An aspartate in a loop of the target draws an arginine, a lysine and a tyrosine of the starting nanobody around it. The target is RPABC3, a subunit shared by eukaryotic RNA polymerases I, II and III. None of these binders has been made or assayed, and every structure and binding effect is a prediction.

Target sequence: MSHHNLFEDVFEVLEVDPDGKKFDKVSRLYCRSENYDMELQLDVNSDLFTSGPASKFSLVLARTLNLDGSIDDANYYSYAVNDKPTLADKYEYVMFGKVFKFNTPEGHSSQHSLEAYVSFGGLLMSLKGEPRNLQSLDLDQRVYLLMRAV

Starting nanobody: QVQLVESGGGSVQAGGSLRLSCVASGDTSRARVLGWFRQAPGKEREGVAALVRGFGSTYYADSVKGRFTVSLDNAKNTVYLQMNSLKPEDTALYYCAARRPVPGETDPFANYKYWGQGTQVTVSA

Modelled complex:
């Protein structure tokens, strides 16, 4: 992957909707990182995404869909109209959203973690782990979420 | 460039079954979501079933849920529509279609760019 990706990991689904569904078309996934000690909570459109416990997927956060790394605010809609190859062509589920919050959870003095929150048009993502793994994310940053089965 | 070719249409009595096939060729990166649509004479084209490659997620129109099953053979690049318990109102020209992943799109039947020529299904009473 290009160094223009803001975050990349493989997650394993631990639970799906353990507290029941709040919305008919939304499922909440609880996942653990395969490569790093990261925890992921992610809302997905259940009409387009189906995954169960023990399933694995690659997840990328990217600031642009352009393969050359250039930033283009209109790329989202021109992707649908023009036949230009983009990063999204390599993935199976794609959302667009914005980083809206960081938390520093209280914990033991020997442990330090950061929680990043992203909203994809009302679908929420929480990504928690060591701050060095989240250092490329900034408040109010627009991001694409890209996922594929592994 | 994605080319889609349907087959398997025909005539069947009500209560019968048919299996439609759609072979995809070309750049399969553009066929991440595969769909079946149908159009009866004088009616608008409607979505019937959709399947997302990889994850394997499926979605069905309410009118066919429980009777139709969409599936994919990745090795053959072929998507199938198994139609059981057919009714006269299922009579239509059935199309295979494909689209790319569209960020933020929530409708399984929206933004399909690549279309087959269709295969006729006729269900007699």
């Amino acid at each position: 992957m290009s160094h223009h990706n803001l975050f990349e990991d493989v997650f394993e689904v631990l639970e799906v909707d353990p507290d029941g569904k709040k919305f008919d078309k939304v499922s909440r996934l609880y996942c653990r990182s395969e490569n790093y000690d990261m925890e992921l909570q992610l809302d997905v459109n259940s009409d387009l995404f189906t995954s169960g416990p023990a399933s694995k997927f690659s997840l990328v956060l990217a600031r642009t869909l352009n393969l050359d790394g250039s930033i283009d605010d209109a790329n989202y809609y021109s992707y649908a109209v023009n036949d230009k190859p983009t990063l999204a062509d390599k993935y199976e589920y794609v959302m667009f959203g914005k980083v809206f919050k960081f938390n520093t959870p209280e914990g033991h003095s020997s442990q330090h973690s950061l929680e990043a929150y992203v909203s994809f048009g009302g679908l929420l993502m929480s990504l928690k782990g060591e701050p060095r793994n989240l250092q490329s994310l900034d408040l109010d940053q627009r991001v694409y979420l890209l996922m594929r089965a592994v | 460039q994605v080319q889609l070719v349907e087959s398997g249409g025909g005539s069947v009595q009500a209560g019968g079954s048919l299996r439609l096939s759609c072979v995809a060729s070309g750049d399969t990166s553009r066929a991440r979501v595969l769909g079946w649509f149908r159009q009866a004479p004088g009616k608008e084209r409607e979505g019937v079933a959709a399947l997302v490659r990889g994850f394997g997620s499926t979605y069905y129109a309410d009118s066919v849920k429980g009777r139709f099953t969409v599936s994919l053979d990745n090795a053959k690049n072929t998507v199938y529509l198994q139609m059981n318990s057919l009714k006269p109102e299922d009579t239509a020209l059935y199309y295979c279609a494909a689209r790319r992943p569209v960020p933020g799109e929530t409708d399984p039947f929206a933004n399909y760019k690549y279309w087959g020529q269709g295969t006729q299904v006729t269900v007699s009473a």

Numbering runs sequentially along each chain, without an antibody scheme. The aspartate is target Asp83, met by binder Arg30, Lys113 and Tyr114. The binder's CDR2 loop lies against target Leu48, Phe49 and Glu92, while CDR3 reaches target Tyr76, Tyr79 and Val94. Each mutant is built on the best design so far, the incumbent, and compared with it.

## Mutant 1

Ser57 to Thr with Gly104 to Met is predicted to be helpful. Thr57 keeps the serine's hydrogen bonds to target Thr50 and adds packing there, although the bond to the target Leu48 backbone goes. Gly104 only grazes the target, whereas Met104 lies against target Tyr76, Met95, Phe96 and Phe120, a patch suited to a flexible, nonpolar side chain. Either mutation could supply the gain, and both pass into the new incumbent.

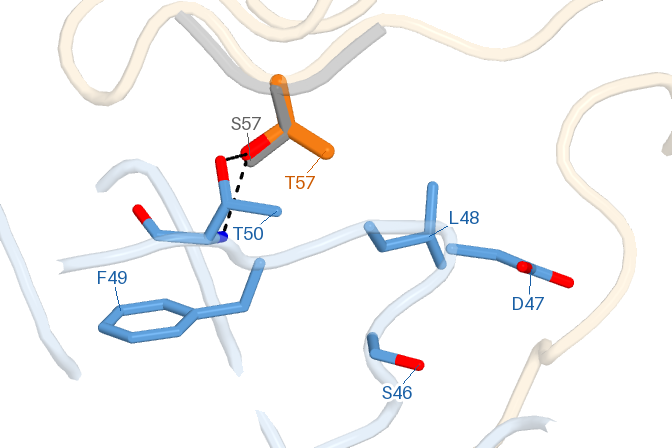
Ser57 to Thr beside target Leu48, Phe49 and Thr50, with the old side chain gray, the new one orange and target residues blue. These views use one predicted model apiece and draw its polar contacts as dashes; the text follows the consensus of the predictions, so the two can differ.

## Mutant 2

Arg99 to Glu and Pro103 to Ser are together strongly disfavored by the calculation. The mutant has no reliable pose, so only the old contacts offer clues. Pro103 nestles among target Tyr76, Tyr79, Val94, Met95 and Tyr144, and serine probably sacrifices both nonpolar contact and loop rigidity. Arg99 merely brushes target Leu48, but reversing its charge near an acidic site may also hurt.

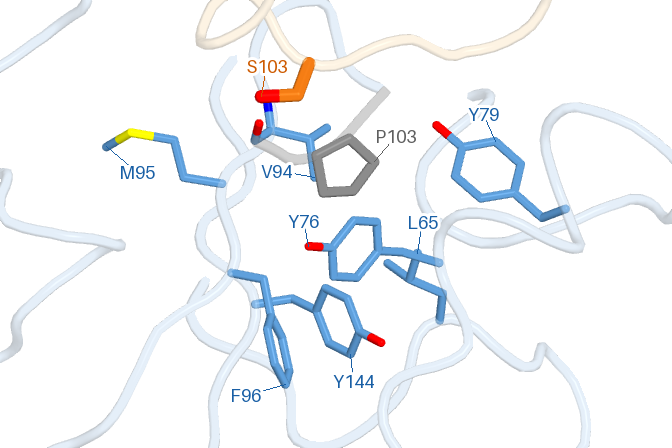
Pro103 to Ser, laid onto the incumbent's pose, with target Tyr76, Tyr79, Val94 and Tyr144.

## Mutant 3

With Gly54 to Ser, Thr57 to Val and Thr106 to Asp, the nanobody is predicted to bind far more weakly. Its placement is uncertain. Valine matches threonine's shape but lacks the hydroxyl for bonding to target Thr50. Ser54 may crowd the loop near target Glu92, and Asp106 adds charge where the binder's backbone bonds to target Asn45.

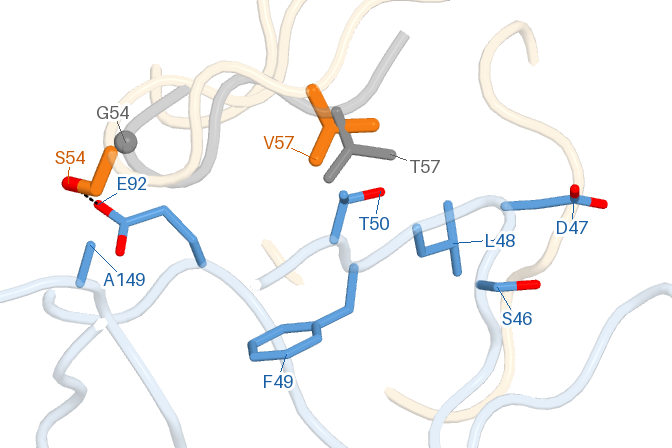
Thr57 to Val and Gly54 to Ser near target Leu48, Thr50 and Glu92.

## Mutant 4

Arg53 to Leu, Phe55 to Asp and Pro101 to Val are expected to give a much weaker binder. No dependable complex emerges. The incumbent's Phe55 sits in a largely nonpolar patch that includes target Phe49, Phe57 and Met147. Aspartate would bury a charge there beside target Glu92, a plausible penalty. Losing Pro101 may also loosen CDR3 over target Val94.

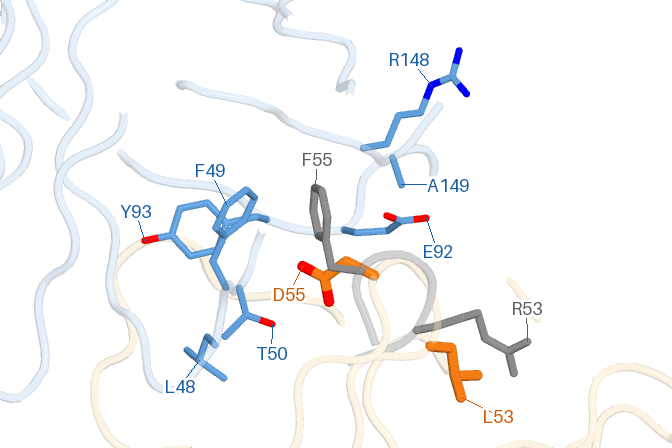
Phe55 to Asp and Arg53 to Leu, laid onto the incumbent's pose, with target Phe49, Glu92 and Ala149.

## Mutant 5

Arg53 to Ala, Phe55 to Leu and Asn111 to Tyr are favored by the calculation. Leu55 covers less of the target than phenylalanine but stays against target Phe49, Glu92 and Ala149, and its backbone bonds to that glutamate. Tyr111 reaches target Ala80, where asparagine has no lasting contact. Ala53, like the arginine, hardly meets the target. Elsewhere, binder Val52 gains packing with target Glu92, while binder Arg32 loses its salt bridge to it. The credit cannot be divided, and all three mutations carry forward.

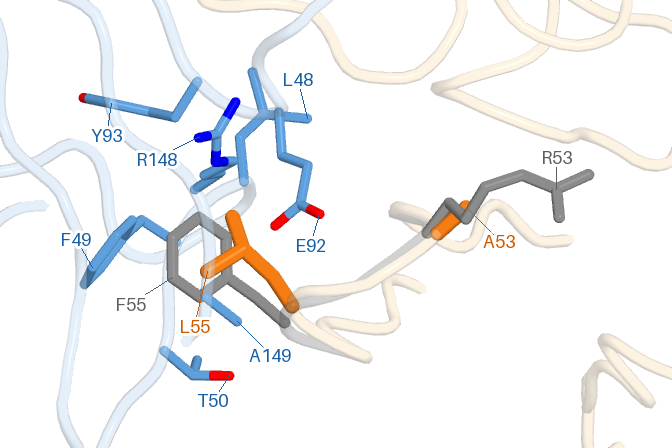
Phe55 to Leu and Arg53 to Ala beside target Phe49, Glu92 and Ala149.

## Mutant 6

Changing Arg32 to Ser and Lys113 to Ser is predicted to be very harmful. In the incumbent, Arg32 bonds to the backbone of target Asp89, and Lys113 touches target Val81 and pairs with target Asp83. The mutant cannot be placed with confidence, but short, neutral serines presumably lack the reach and charge that suit this acidic stretch.

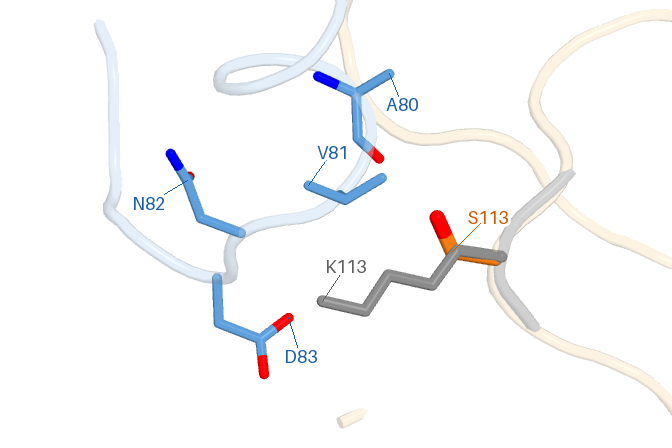
Lys113 to Ser, laid onto the incumbent's pose, near target Val81 and Asp83.

## Mutant 7

Val102 to Ile with Met104 to Gly is predicted to be harmless, with no clear gain, so the incumbent stays. Ile102 rests on target Ala80 as valine does. Gly104 gives up the methionine's nonpolar contacts but forms a backbone-to-backbone hydrogen bond with target Val94. Methionine thus seems dispensable here, perhaps because the new bond or the isoleucine compensates.

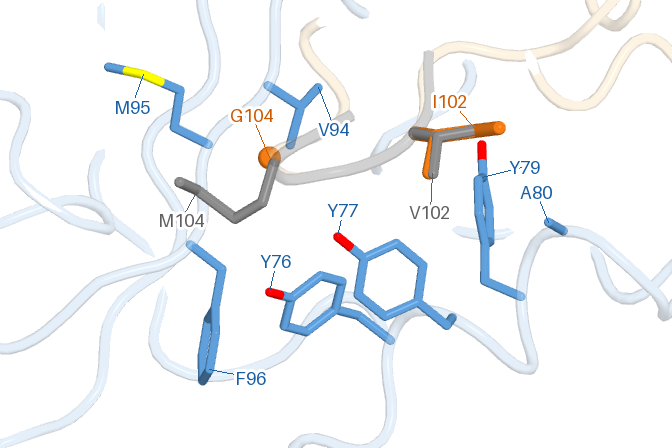
Met104 to Gly and Val102 to Ile with target Tyr76, Ala80, Val94 and Phe96.

## Mutant 8

A mutant combining Pro101 to Trp, Met104 to Arg and Thr106 to Glu is expected to be a far weaker binder. Its pose is unresolved. Tryptophan may be too large for the proline's place against target Glu92 and Val94, and arginine brings charge to the methionine's nonpolar patch. Glu106 again puts an acid near target Asn45.

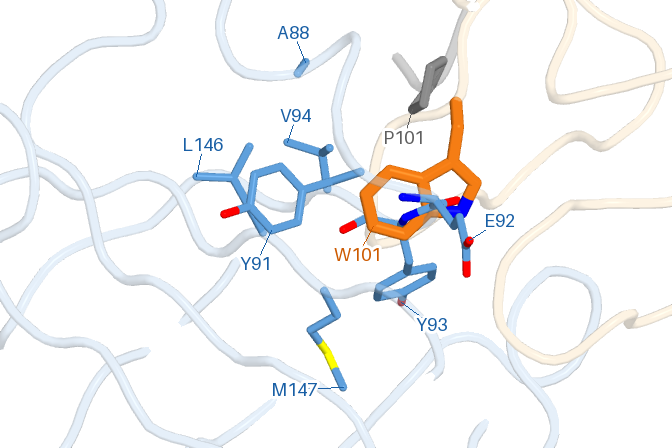
Pro101 to Trp, laid onto the incumbent's pose, beside target Glu92, Tyr93 and Val94.

## Mutant 9

Arg32 to Leu, Tyr59 to Asp and Lys113 to Ala are heavily disfavored by the calculation. There is no trustworthy structure to inspect. The positive side chains facing target Asp89 and Asp83 disappear, and a carboxylate replaces the ring lying on target Asp47. Each mutation makes the binder more negative, which probably suits this surface poorly.

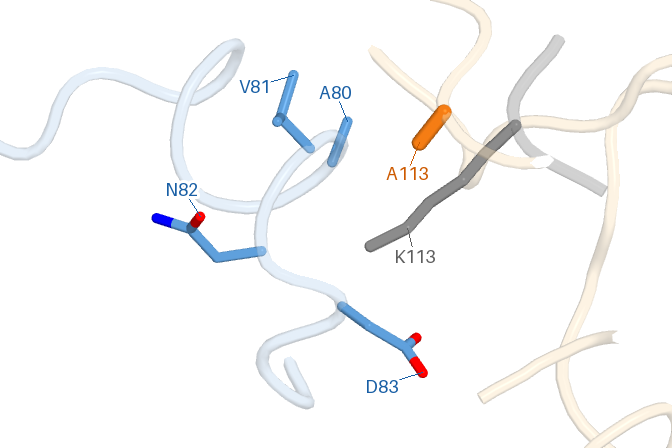
Lys113 to Ala near target Ala80, Val81 and Asp83.

## Mutant 10

With Ala31 to Ser, Val102 to Ile and Lys113 to Gln, the nanobody is predicted to bind more tightly. Ile102 now extends beyond target Ala80 to target Tyr76 and Tyr77. Gln113 trades the lysine's contacts, including the salt bridge to target Asp83, for a hydrogen bond to the target Ala80 backbone. Position 31 makes no stable contact before or after, but binder Arg30 and Arg32 gain salt bridges to target Asp89 and Glu92, respectively. Both packing and charge pairing may contribute, and this mutant becomes the incumbent.

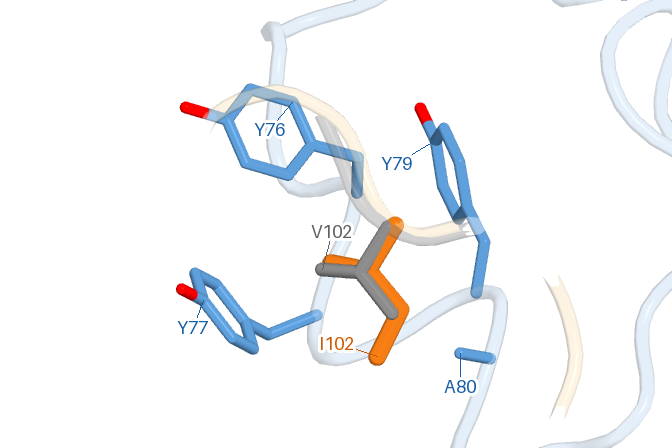
Val102 to Ile beside target Tyr76, Tyr77 and Ala80.

## Mutant 11

Arg32 to Glu, Leu55 to Tyr and Pro108 to Phe are predicted to be severely harmful. The bound arrangement is uncertain, but Glu32 would turn the salt bridge with target Glu92 into a repulsion. Tyr55 brings a hydroxyl toward target Phe49, and Phe108 may not fit where proline lies against target Asp47 and Leu48.

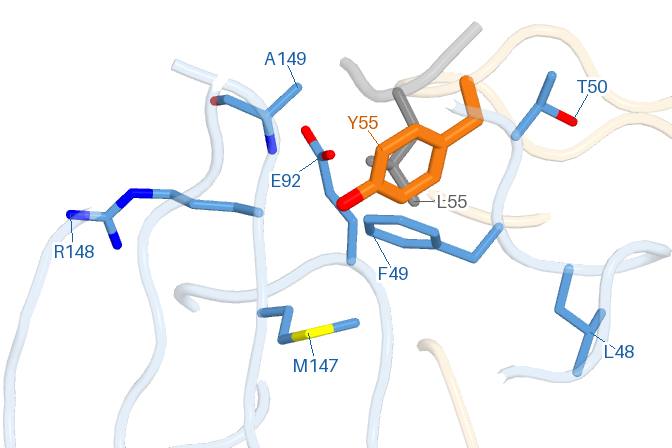
Leu55 to Tyr with target Phe49, Glu92 and Met147.

## Mutant 12

Pairing Gly54 to Asn with Ile102 to Val is expected to yield a much weaker binder. No convincing pose results. Valine may lose the isoleucine's reach to target Tyr76 and Tyr77, yet earlier incumbents tolerate it. Suspicion therefore falls more on position 54, where glycine scarcely touches the target but may permit a backbone turn that other residues strain.

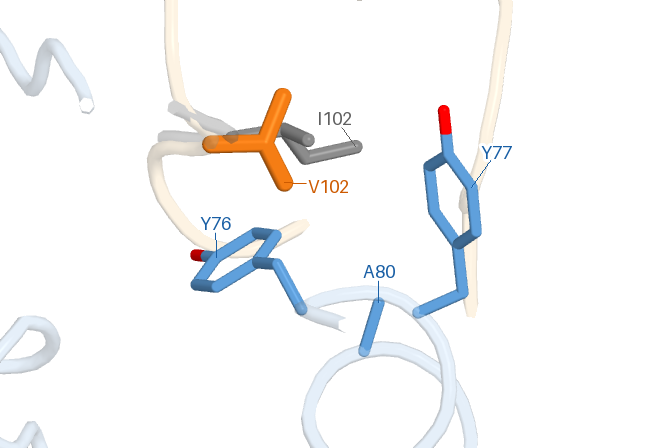
Ile102 to Val beside target Tyr76, Tyr77 and Ala80.

## Mutant 13

Leu55 to Trp, Arg99 to Asn and Tyr111 to Ile are strongly disfavored by the calculation. The nanobody finds no settled position. Tryptophan may overfill a space by target Phe49 that accepts leucine or phenylalanine. Ile111 removes the ring now resting on target Tyr77, and Asn99 removes a positive charge.

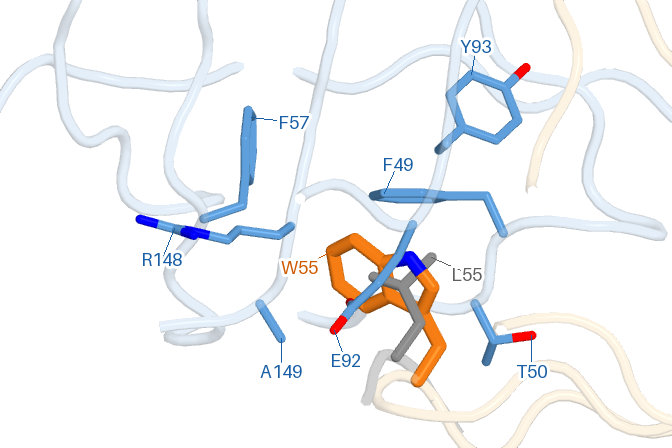
Leu55 to Trp among target Phe49, Phe57 and Glu92.

## Mutant 14

After Arg30 to Gln and Pro108 to Glu, the design is predicted to bind much more weakly. Arg30 forms salt bridges with target Asp83 and Asp89, which neutral glutamine cannot replace. Glu108 would set a negative charge beside target Asp47. Both explanations are inferred from the incumbent, since the mutant's own pose is unreliable.

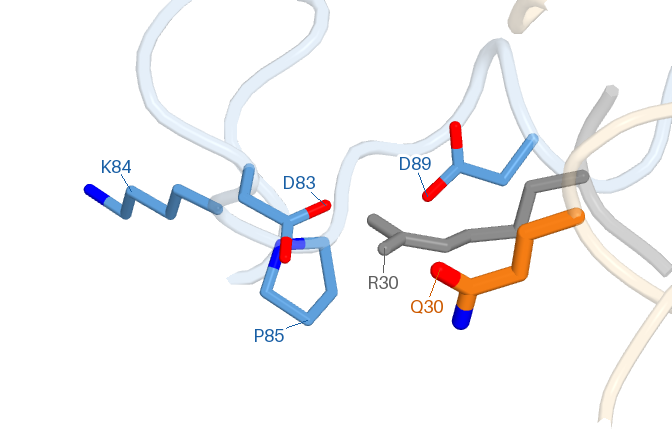
Arg30 to Gln near target Asp83 and Asp89.

## Mutant 15

Val52 to Ile, Ala53 to Arg and Tyr114 to Ile are predicted to be very harmful. Ile52 keeps the valine's contact with target Glu92 but leaves target Leu48, and Ile114 loses the tyrosine's hydrogen bond to target Asp83. Binder Arg30 and Arg32 also lose their salt bridges to target Asp89 and Glu92. Arg53 remains peripheral and occurs in earlier incumbents, so it seems the least likely cause.

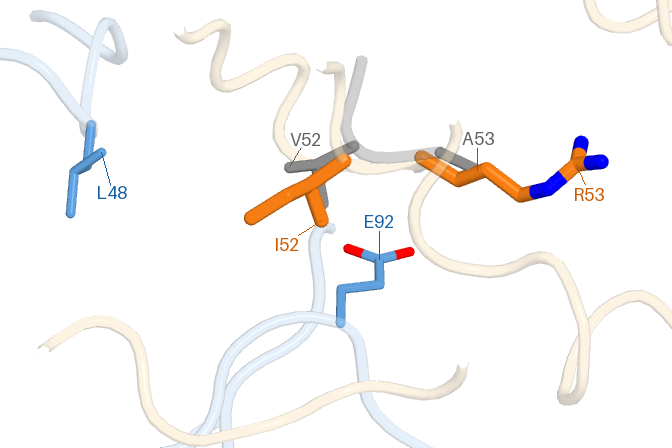
Val52 to Ile and Ala53 to Arg beside target Leu48 and Glu92.

## Mutant 16

A design carrying Val52 to Ile, Tyr59 to Ile and Tyr111 to Ser is expected to be a far weaker binder. This time Ile52 keeps target Leu48 and loses target Glu92, suggesting that valine fits between them better. Ile59 still meets target Asp47. Ser111 loses the tyrosine's contact with target Tyr77, and binder Glu105 also lets go of that residue, so the ring may help organize this edge.

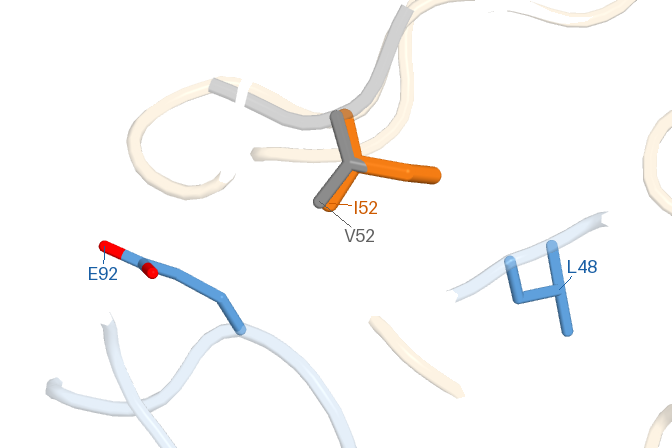
Val52 to Ile with target Leu48 and Glu92.

## Mutant 17

Thr57 to Val, Pro103 to Tyr and Tyr111 to Phe are sharply disfavored by the calculation. Without a credible pose, the causes remain tentative. Tyrosine probably overfills the proline's niche among target Tyr76, Val94, Met95 and Tyr144, while valine again removes the hydroxyl facing target Thr50. Phe111 keeps its ring and looks the mildest change.

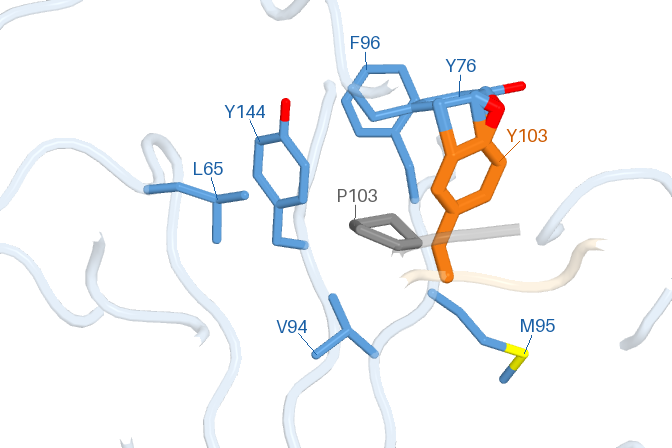
Pro103 to Tyr among target Tyr76, Val94, Met95 and Tyr144.

## Mutant 18

With Leu55 to His, Arg99 to Ile and Met104 to Trp, the nanobody is predicted to bind far more weakly. The complex is poorly defined. Histidine may be too polar beside target Phe49, and rigid tryptophan may not fit as methionine does near target Phe96. The slight contact of Arg99 with target Leu48 explains little.

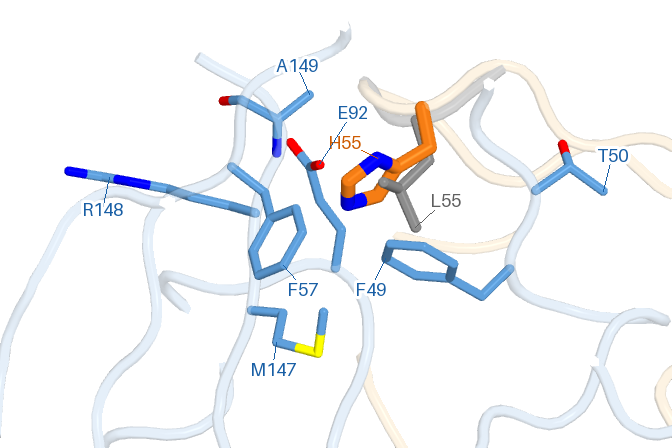
Leu55 to His, laid onto the incumbent's pose, near target Phe49, Phe57 and Glu92.

## The final design

Mutant 10 is the best overall and is predicted to bind far more tightly than the starting nanobody, with a confidently modelled interface. Its accumulated mutations give it Ser31, Ala53, Leu55, Thr57, Ile102, Met104, Tyr111 and Gln113.

Final sequence: QVQLVESGGGSVQAGGSLRLSCVASGDTSRSRVLGWFRQAPGKEREGVAALVAGLGTTYYADSVKGRFTVSLDNAKNTVYLQMNSLKPEDTALYYCAARRPIPMETDPFAYYQYWGQGTQVTVSA

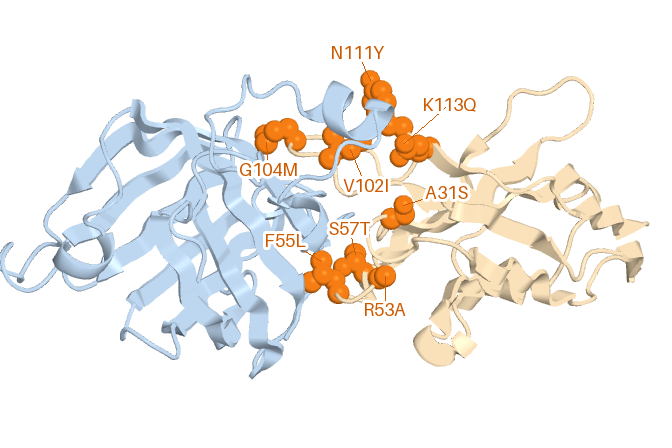
The whole final complex, with the target pale blue, the binder pale orange and side chains that differ from the start as orange spheres.

## What the target wants

The predictions favor positive charge opposite target Asp83, Asp89 and Glu92, supplied by binder Arg30, Arg32 and the never-mutated Arg100, with a hydrogen bond from binder Tyr114. Binder position 113 can be a neutral glutamine.

In the binder's CDR2, they favor compact Val52, Gly54, a moderately sized nonpolar residue such as Leu55, and a hydroxyl at 57 facing target Thr50. In CDR3, they favor prolines at 101, 103 and 108, with Ile102 and Tyr111 against the target's tyrosine-rich helix. Binder Met104 covers a nonpolar patch, though glycine is tolerated there alongside Ile102.

The disfavored mutants add acidic residues, remove Arg30, Arg32 or Arg99, replace those prolines, or put polar or very large side chains at 55. Because the mutations always come in groups, each single-position preference remains an inference.